The target is glucosamine 6-phosphate N-acetyltransferase from Strongyloidea: MFNPELLTPEVVGQVQNGFLVRPLKISDYDNGFLDVLAQLTTVGEISREAFEERFRSMSMTRPLAYYVVVVEDLSNGRVVGAATLVIEWKFIHQAGCRGRVEDVVVDKEMRGRKMGALLNRILVALAKQILRS

The starting design is a 69-residue minibinder: RDFLDVAYEDLLPFMKIFEPLEAEGPVRLRTEISRTSLVSTMVLEDGSTITLSVWKDDNGNIHARTERN

Structure prediction before any mutation:
């Protein structure tokens, strides 16, 4: 979804062994992303075409407004957590901006590992870098 | 100096209020960050909210406020 080089070691910090934090990939339609997201709220039935259209629409915002990050379980390649950073570009404060971290969800079998806190920390750190620039 | 220079590690003691609630189910946590502050809101199962606001004063001291609505 976005340049993975933005997820620097400073932004990501420590991640539990066997897990990877990365941008959402278009192939994550097949890796359980929507199944994890459905644990948070109503997702409904989303076709591959509708998912890919939404993915492209979000990734093509200028300036980039959407940063969807996932946790991948490296043992099976499945998504086990997700969160979204939205950058709200504003006119107030001399055309300033605000970061909003939302849609934080962790697969119920992975709860108790503090992955939600990890995702929130990483996206706050990413937002701090974006807002500073 | 603005709030963006505050290290996340200095925010962790304040964010602890959400840890017990996070373990009970899907996380309904929203965090807003700007040049002036961080505001985190968690929606509880009963529909009430807990809001944590954190900011830095002119002397560089970190302040926090918790509200339940």
């Amino acid at each position: 979804m976005f340049n993975p080089e933005l997820l620097t070691p400073e932004v990501v910090g420590q991640v539990q062994n066997g897990f990877l934090v990365r941008p959402l990939k278009i192939s994550d339609y097949d890796n359980g992303f929507l199944d994890v997201l459905a644990q948070l709220t109503t997702v409904g039935e989303i076709s591959r075409e509708a998912f890919e259209e939404r993915f492209r629409s979000m990734s093509m915002t200028r300036p980039l407004a959407y940063y969807v990050v996932v946790v991948e379980d490296l043992s099976n390649g499945r998504v086990v957590g997700a969160a979204t950073l939205v950058i709200e570009w504003k006119f107030i404060h001399q055309a300033g901006c605000r970061g909003r971290v939302e849609d934080v969800v962790v697969d119920k079998e992975m709860r108790g590992r503090k992955m939600g806190a990890l995702l929130n920390r990483i996206l706050v750190a990413l937002a701090k870098q974006i807002l500073r620039s | 100096r603005d709030f963006l220079d505050v290290a996340y590690e200095d925010l962790l003691p304040f964010m602890k209020i959400f840890e017990p609630l996070e373990a009970e189910g899907p996380v309904r946590l929203r965090t807003e960050i700007s040049r002036t502050s961080l505001v985190s809101t968690m929606v509880l199962e009963d529909g009430s909210t807990i809001t944590l606001s954190v900011w830095k004063d002119d002397n560089g001291n970190i302040h926090a406020r918790t509200e339940r609505n």

The site combines a target strand, R98 to E102, with a helical surface running from G116 to R132. Binder T31 and I33 pair with that strand through backbone hydrogen bonds, while L4 and Y8 on the binder's first helix lie against the helical surface. Residue numbers above 69 always belong to the target, and lower ones to the binder unless stated otherwise.

All structures and outcomes here are computed predictions, unconfirmed by experiment. Each design is built on and compared with the baseline, the best design so far.

Problem: How does P26D+E32D, in a loop and the first strand, compare with the start?

Solution: It ranks about the same and is not kept. D26 turns packing against target R111 into a salt bridge, while the shorter D32 loses the bridge to target R98. The gain and loss may cancel.

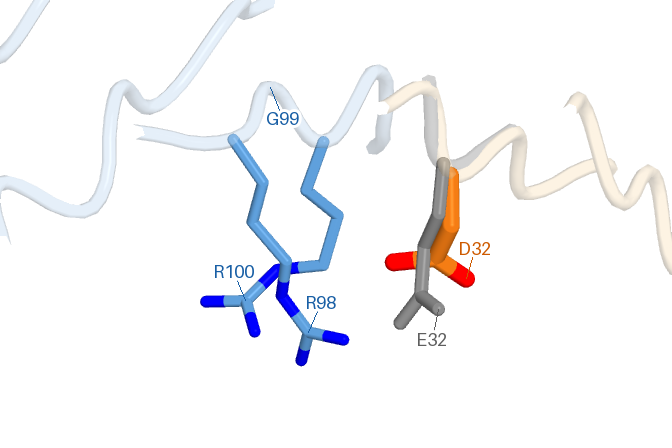
E32D is shown with the old side chain gray, the new one orange and target R98, G99 and R100 blue. Dashes in these pictures mark polar contacts in a single prediction; the text counts only contacts that most of the models share.

Problem: What does A7D+R30V do in the first helix and first strand?

Solution: The ranking hardly moves, so the baseline stays. Position 7 only grazes target K128 with either side chain, and valine at 30 rests against target R100 and E102 as arginine does.

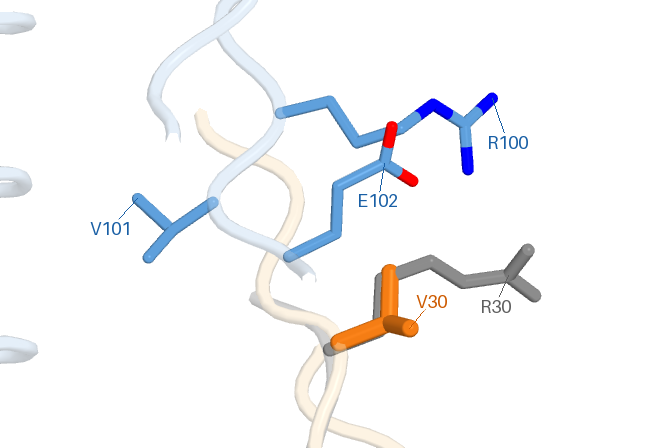
R30V appears beside target R100, V101 and E102.

Problem: What follows from E22L+G25W, which adds hydrophobic groups to the helix and the next loop?

Solution: This design ranks level and is set aside. L22 packs against target A117, replacing a hydrogen bond to its backbone and a contact with G116. Despite its bulk, W25 merely brushes target R111.

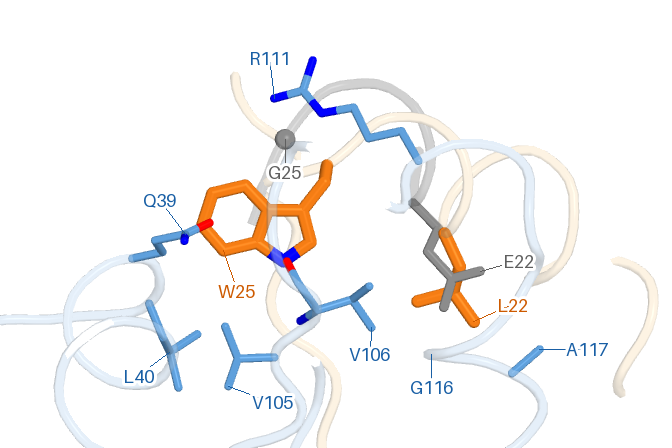
E22L and G25W are shown with target residues including R111, G116 and A117.

Problem: How does F18Y+E32D fare, adding a hydroxyl on the helix and shortening an acid on the strand?

Solution: It ranks better and becomes the baseline. Where F18 makes no lasting contact, Y18 lies against target A117 and N120 and hydrogen-bonds to N120. D32 again gives up the R98 salt bridge. The tyrosine is a plausible contributor, but neither mutation is tested alone.

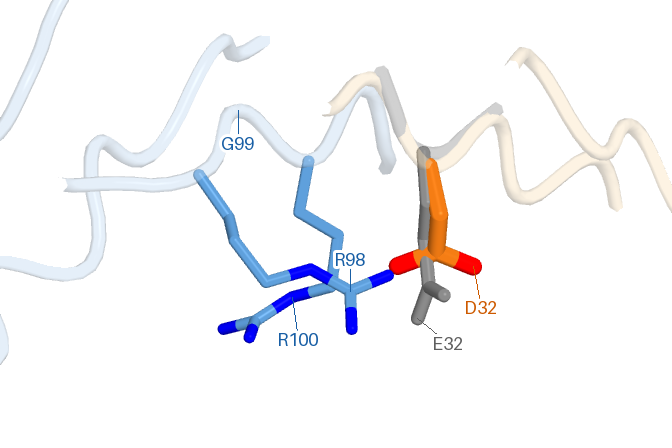
E32D sits opposite target R98, G99 and R100.

Problem: What happens when Y18F+T31S removes that hydroxyl and trims a strand residue?

Solution: The result ranks about the same, and the baseline keeps Y18 and T31. F18 lets go of target A117 and N120, while S31 preserves the hydrogen bonds to V101 and N120. This cautions against crediting the previous gain to tyrosine alone.

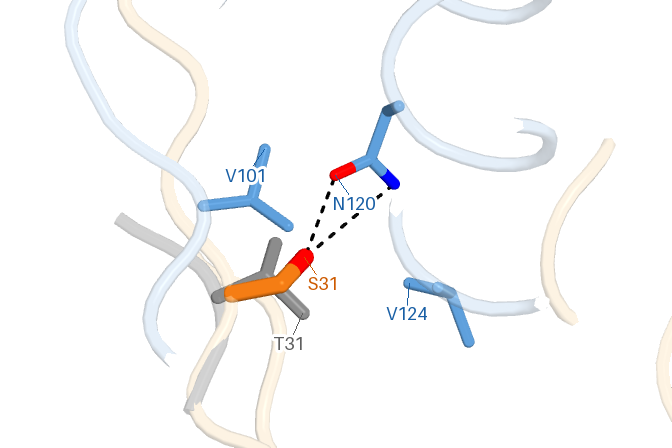
T31S is drawn with target V101, N120 and V124.

Problem: Where does P26E+I33N, in the loop and first strand, rank?

Solution: Far worse, and it is dropped. The binder can no longer be placed reliably. In the baseline, I33 pairs with the backbone of target G99 and nestles against V124 and A127. Polar asparagine probably suits that hydrophobic patch poorly, though P26E may contribute.

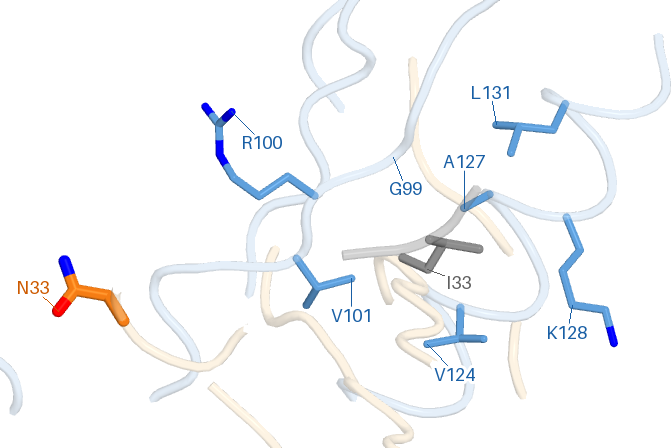
I33N is laid onto the earlier pose near target G99, V124, A127 and L131.

Problem: What comes of R35E+K56E, two charge reversals in a loop and the third strand?

Solution: The design ranks far better, and both mutations carry forward. E35 packs against target L131, whose backbone R35 hydrogen-bonds to, while position 56 has no stable contact either way. Binder D2 and D5 gain salt bridges to target R132 and K128 respectively, and Y18 loses its bond to N120. A more negative binder may suit this positively charged site, though the two mutations cannot be separated.

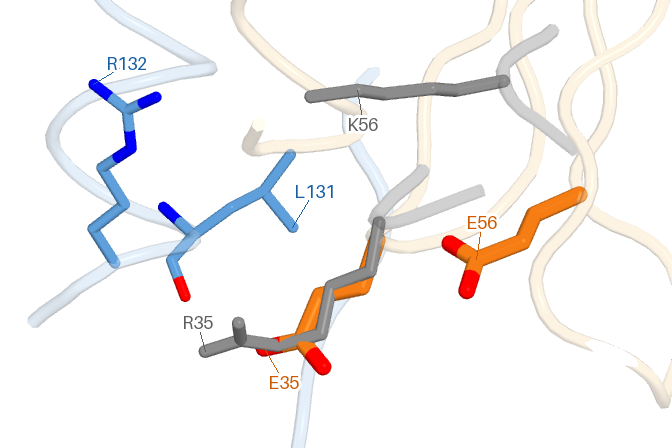
R35E and K56E are shown with target L131 and R132.

Problem: How does the conservative pair T36N+T49S, in a loop and the third strand, compare?

Solution: It ranks alongside the baseline, which stays. Neither position engages the target before or after, consistent with the unchanged result.

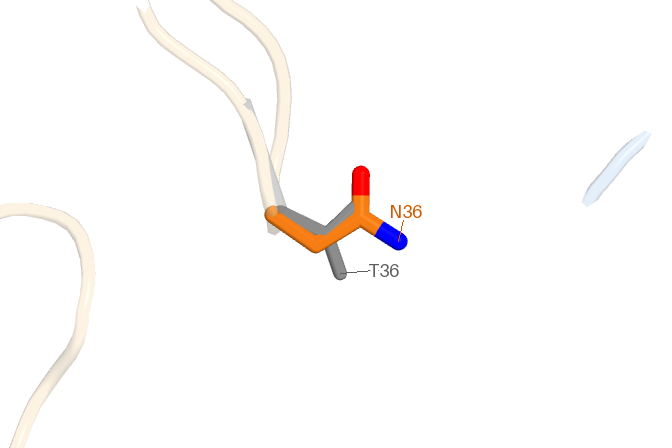
T36N is shown with no target residue near enough to draw.

Problem: What is the effect of A23P+R30A, at the helix end and on the first strand?

Solution: The ranking is essentially unchanged, and neither is kept. Position 23 stays at the fringe of the site. A30 gives up packing against target R100 but also removes a nearby like charge, and binder D32 gains a salt bridge to R100, perhaps an even trade.

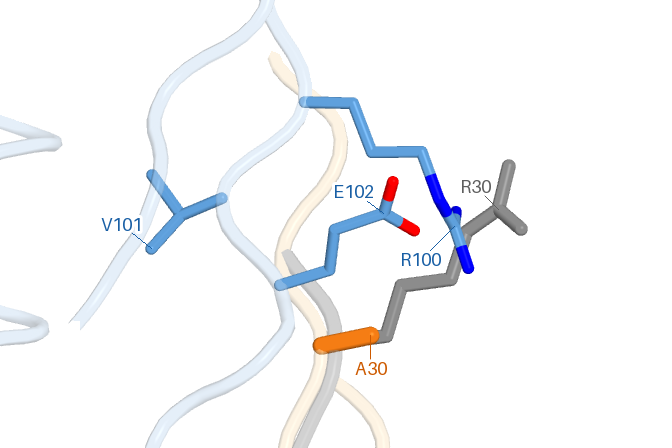
R30A faces target R100, V101 and E102.

Problem: What about S34T+L44K, on the first and second strands?

Solution: It ranks worse and is discarded. T34 gains packing against target R98, and position 44 remains out of contact. On the helix, L12 and M15 lose their contacts with target R121 and N120 while others form. The local contacts do not explain the decline.

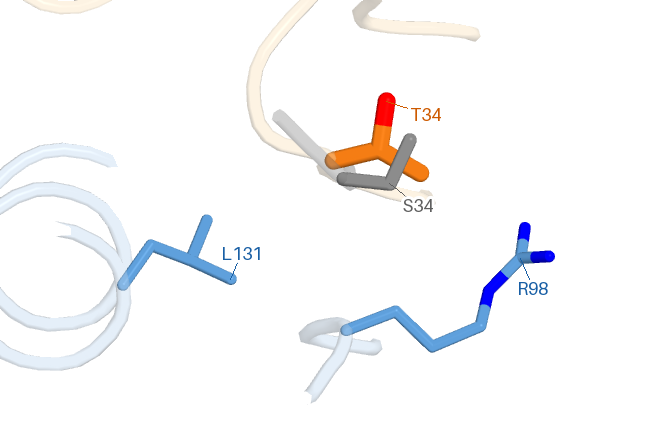
S34T appears with target R98 and L131.

Problem: How does D2N+Y18R, near the N-terminus and on the helix, turn out?

Solution: This pair ranks far worse, leaving the baseline in place. N2 loses the salt bridge to target R132, and R18 lacks tyrosine's packing against G116 and A117. Both mutations also make the binder more positive, which may be unfavorable beside a basic surface.

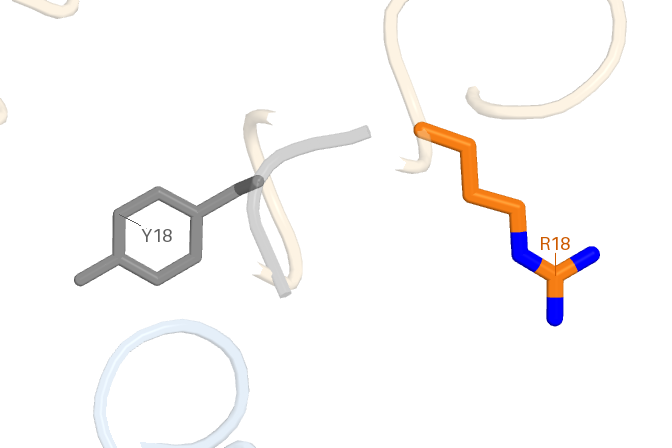
Y18R is shown with the old binder laid onto the new pose and no target residue close enough to draw.

Problem: What happens with Y8W+E35R, which enlarges a helix ring and restores the loop arginine?

Solution: The design ranks worse and is not adopted. Y8 spans target R121, V124, A125 and K128, whereas W8 retains only R121. R35 regains its bond to the L131 backbone, but the D2–R132 and D5–K128 salt bridges disappear. Ring size, charge or both could be responsible.

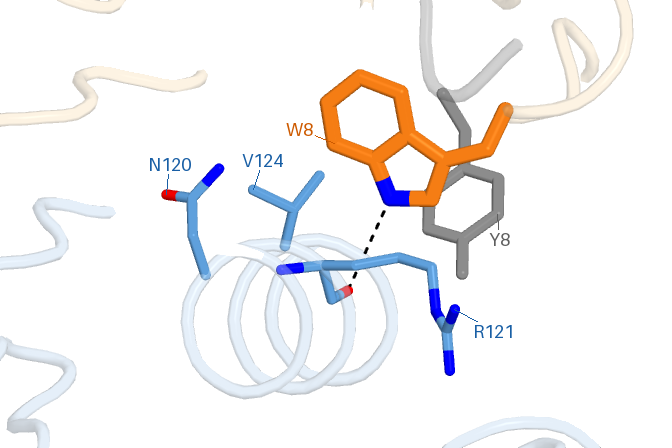
Y8W is shown near target N120, R121 and V124, with the old binder laid onto the new pose.

Problem: And Y8L+A23K, both on the helix?

Solution: It ranks about even, so the baseline holds. L8 keeps only the contact with target V124, but K23 reaches G112 and binder I33 gains packing against V124 and A127. An aromatic ring at 8 seems dispensable, at least in this pairing.

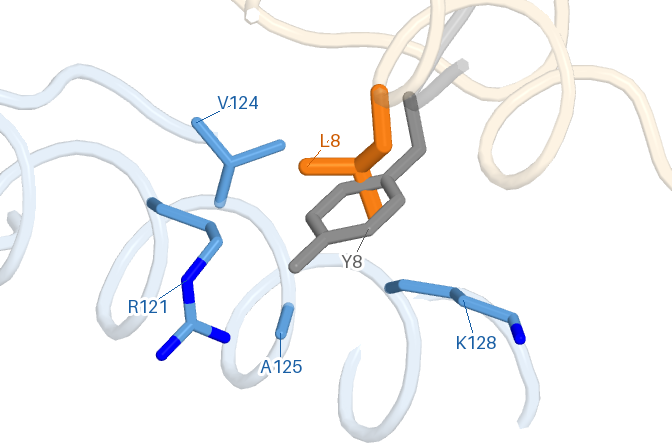
Y8L is drawn with target R121, V124, A125 and K128.

Problem: What results from replacing two helix leucines with L4A+L11Q?

Solution: The variant ranks worse, and both leucines stay. A4 still touches target K128 but no longer reaches L131 or R132, and Q11 loses the contact with V124. Reduced hydrophobic packing is a likely cause.

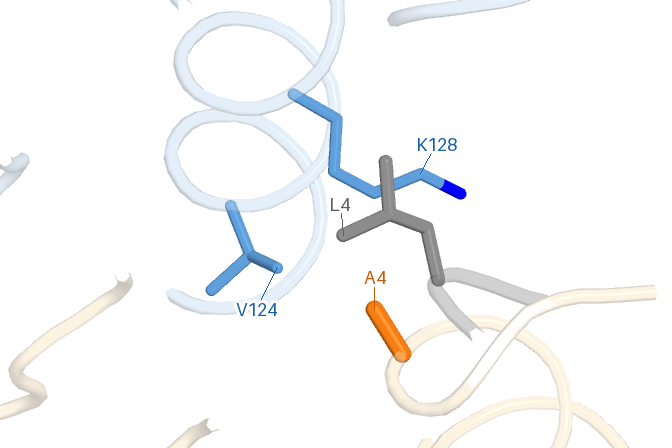
L4A is shown near target V124 and K128, with the old binder laid onto the new pose.

Problem: How does Y8K+I33R, on the helix and first strand, fare?

Solution: It ranks far worse and is rejected. No dependable pose emerges, so new contacts cannot be read. Two packing residues become positive charges near the target's basic helix, a plausible mismatch. As with I33N, the second mutation prevents blaming position 33 alone.

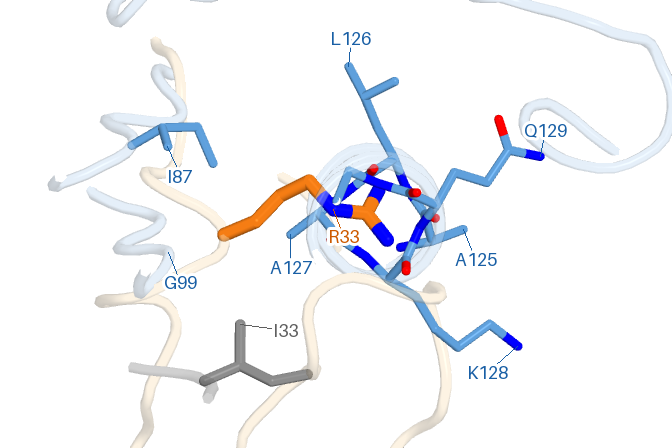
I33R is laid onto the earlier pose among target residues including G99, A127 and K128.

Problem: What does R30K+T31S do at neighboring strand positions?

Solution: It ranks worse, and the baseline stands. K30 loses the packing against target R100. S31 keeps its hydrogen bonds but lacks threonine's methyl group and the contact T31 makes with target V124 in this baseline. Since valine and alanine are tolerated at 30 in other pairs, that lost contact may matter more.

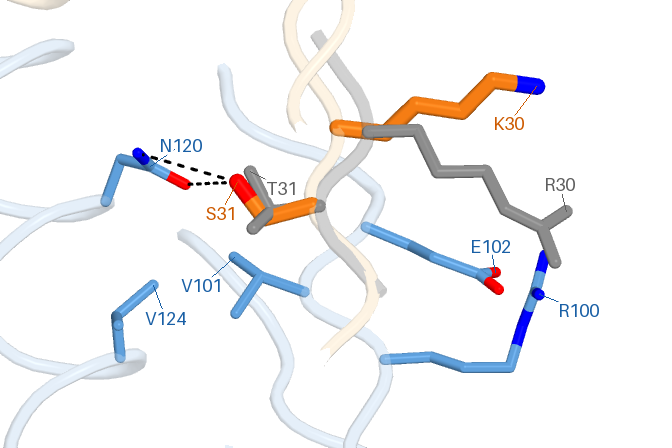
R30K and T31S appear with target R100, V101, E102, N120 and V124.

Problem: Where does L4Y+P26E, in the helix and loop, land?

Solution: It ranks far worse and is left behind. Y4 meets the same target residues as leucine, and E26 loses only a glancing contact with R111. Elsewhere, the D5–R132 salt bridge and the L12–R121 and I33–L131 packing vanish. The larger ring might disturb the fit, but both designs containing P26E fall sharply, so the cause is unresolved.

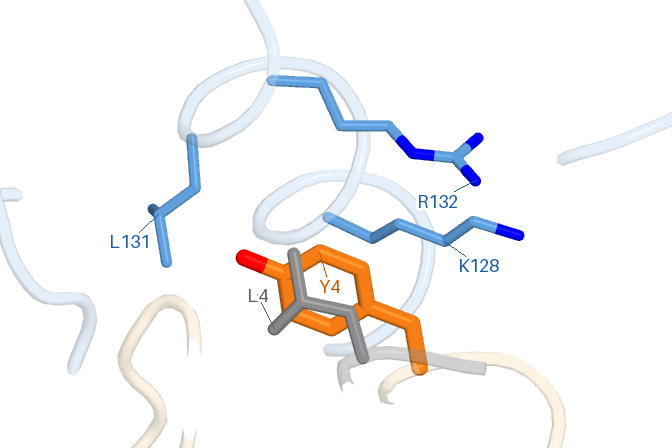
L4Y sits beside target K128, L131 and R132.

Problem: What is the outcome of T31S+D32E on the first strand?

Solution: This design ranks worse and is not kept. E32 packs against target R100 while binder R30 loses that contact, and S31 again loses V124. The earlier, neutral T31S design starts from a baseline without this V124 contact, which may explain the difference.

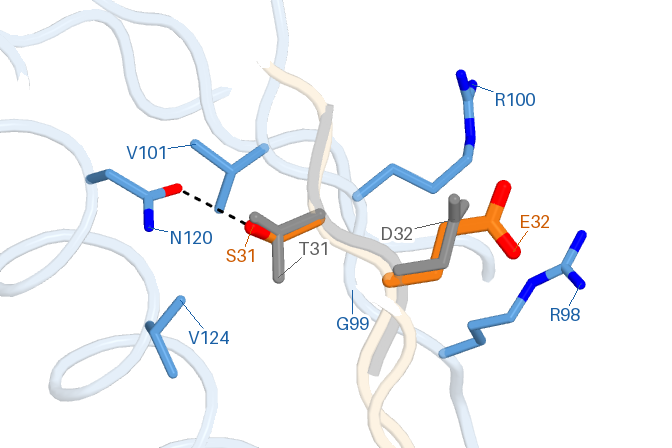
T31S and D32E are shown with target R98 to V101, N120 and V124.

The best design carries F18Y+E32D+R35E+K56E and ranks far better than the start, with a confidently predicted interface: RDFLDVAYEDLLPFMKIYEPLEAEGPVRLRTDISETSLVSTMVLEDGSTITLSVWEDDNGNIHARTERN

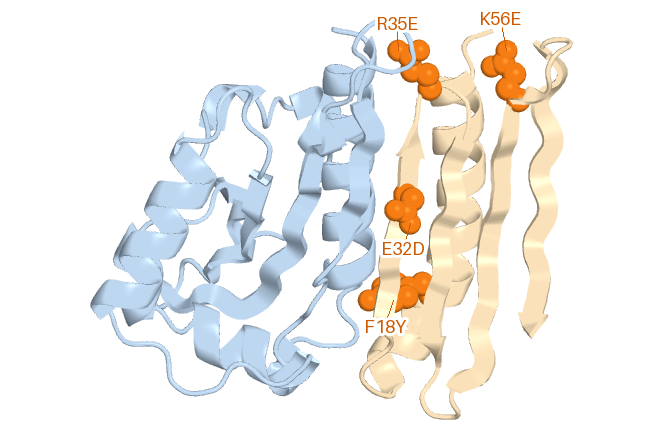
The final complex shows the target in pale blue and the binder in pale orange, with side chains that differ from the start as orange spheres.

The predictions favor a binder strand whose positions 31 and 33 pair with the backbone of target V101 and G99, with threonine at 31 reaching N120 and V124 and hydrophobic isoleucine at 33. Beside it, they favor a helix with leucines at 4 and 11, tyrosine or leucine at 8, and an aromatic residue at 18. Acidic D2 and D5 complement target K128 and R132, and glutamates at 35 and 56 are favored as a pair. Positions 7, 23, 25, 36 and 49 appear permissive.

The choices to avoid, each seen only alongside another mutation, are polar or charged residues at 33, alanine or tyrosine at 4, tryptophan or lysine at 8, glutamine at 11, arginine at 18 and glutamate at 26. Most designs that add net positive charge also rank worse against this basic site.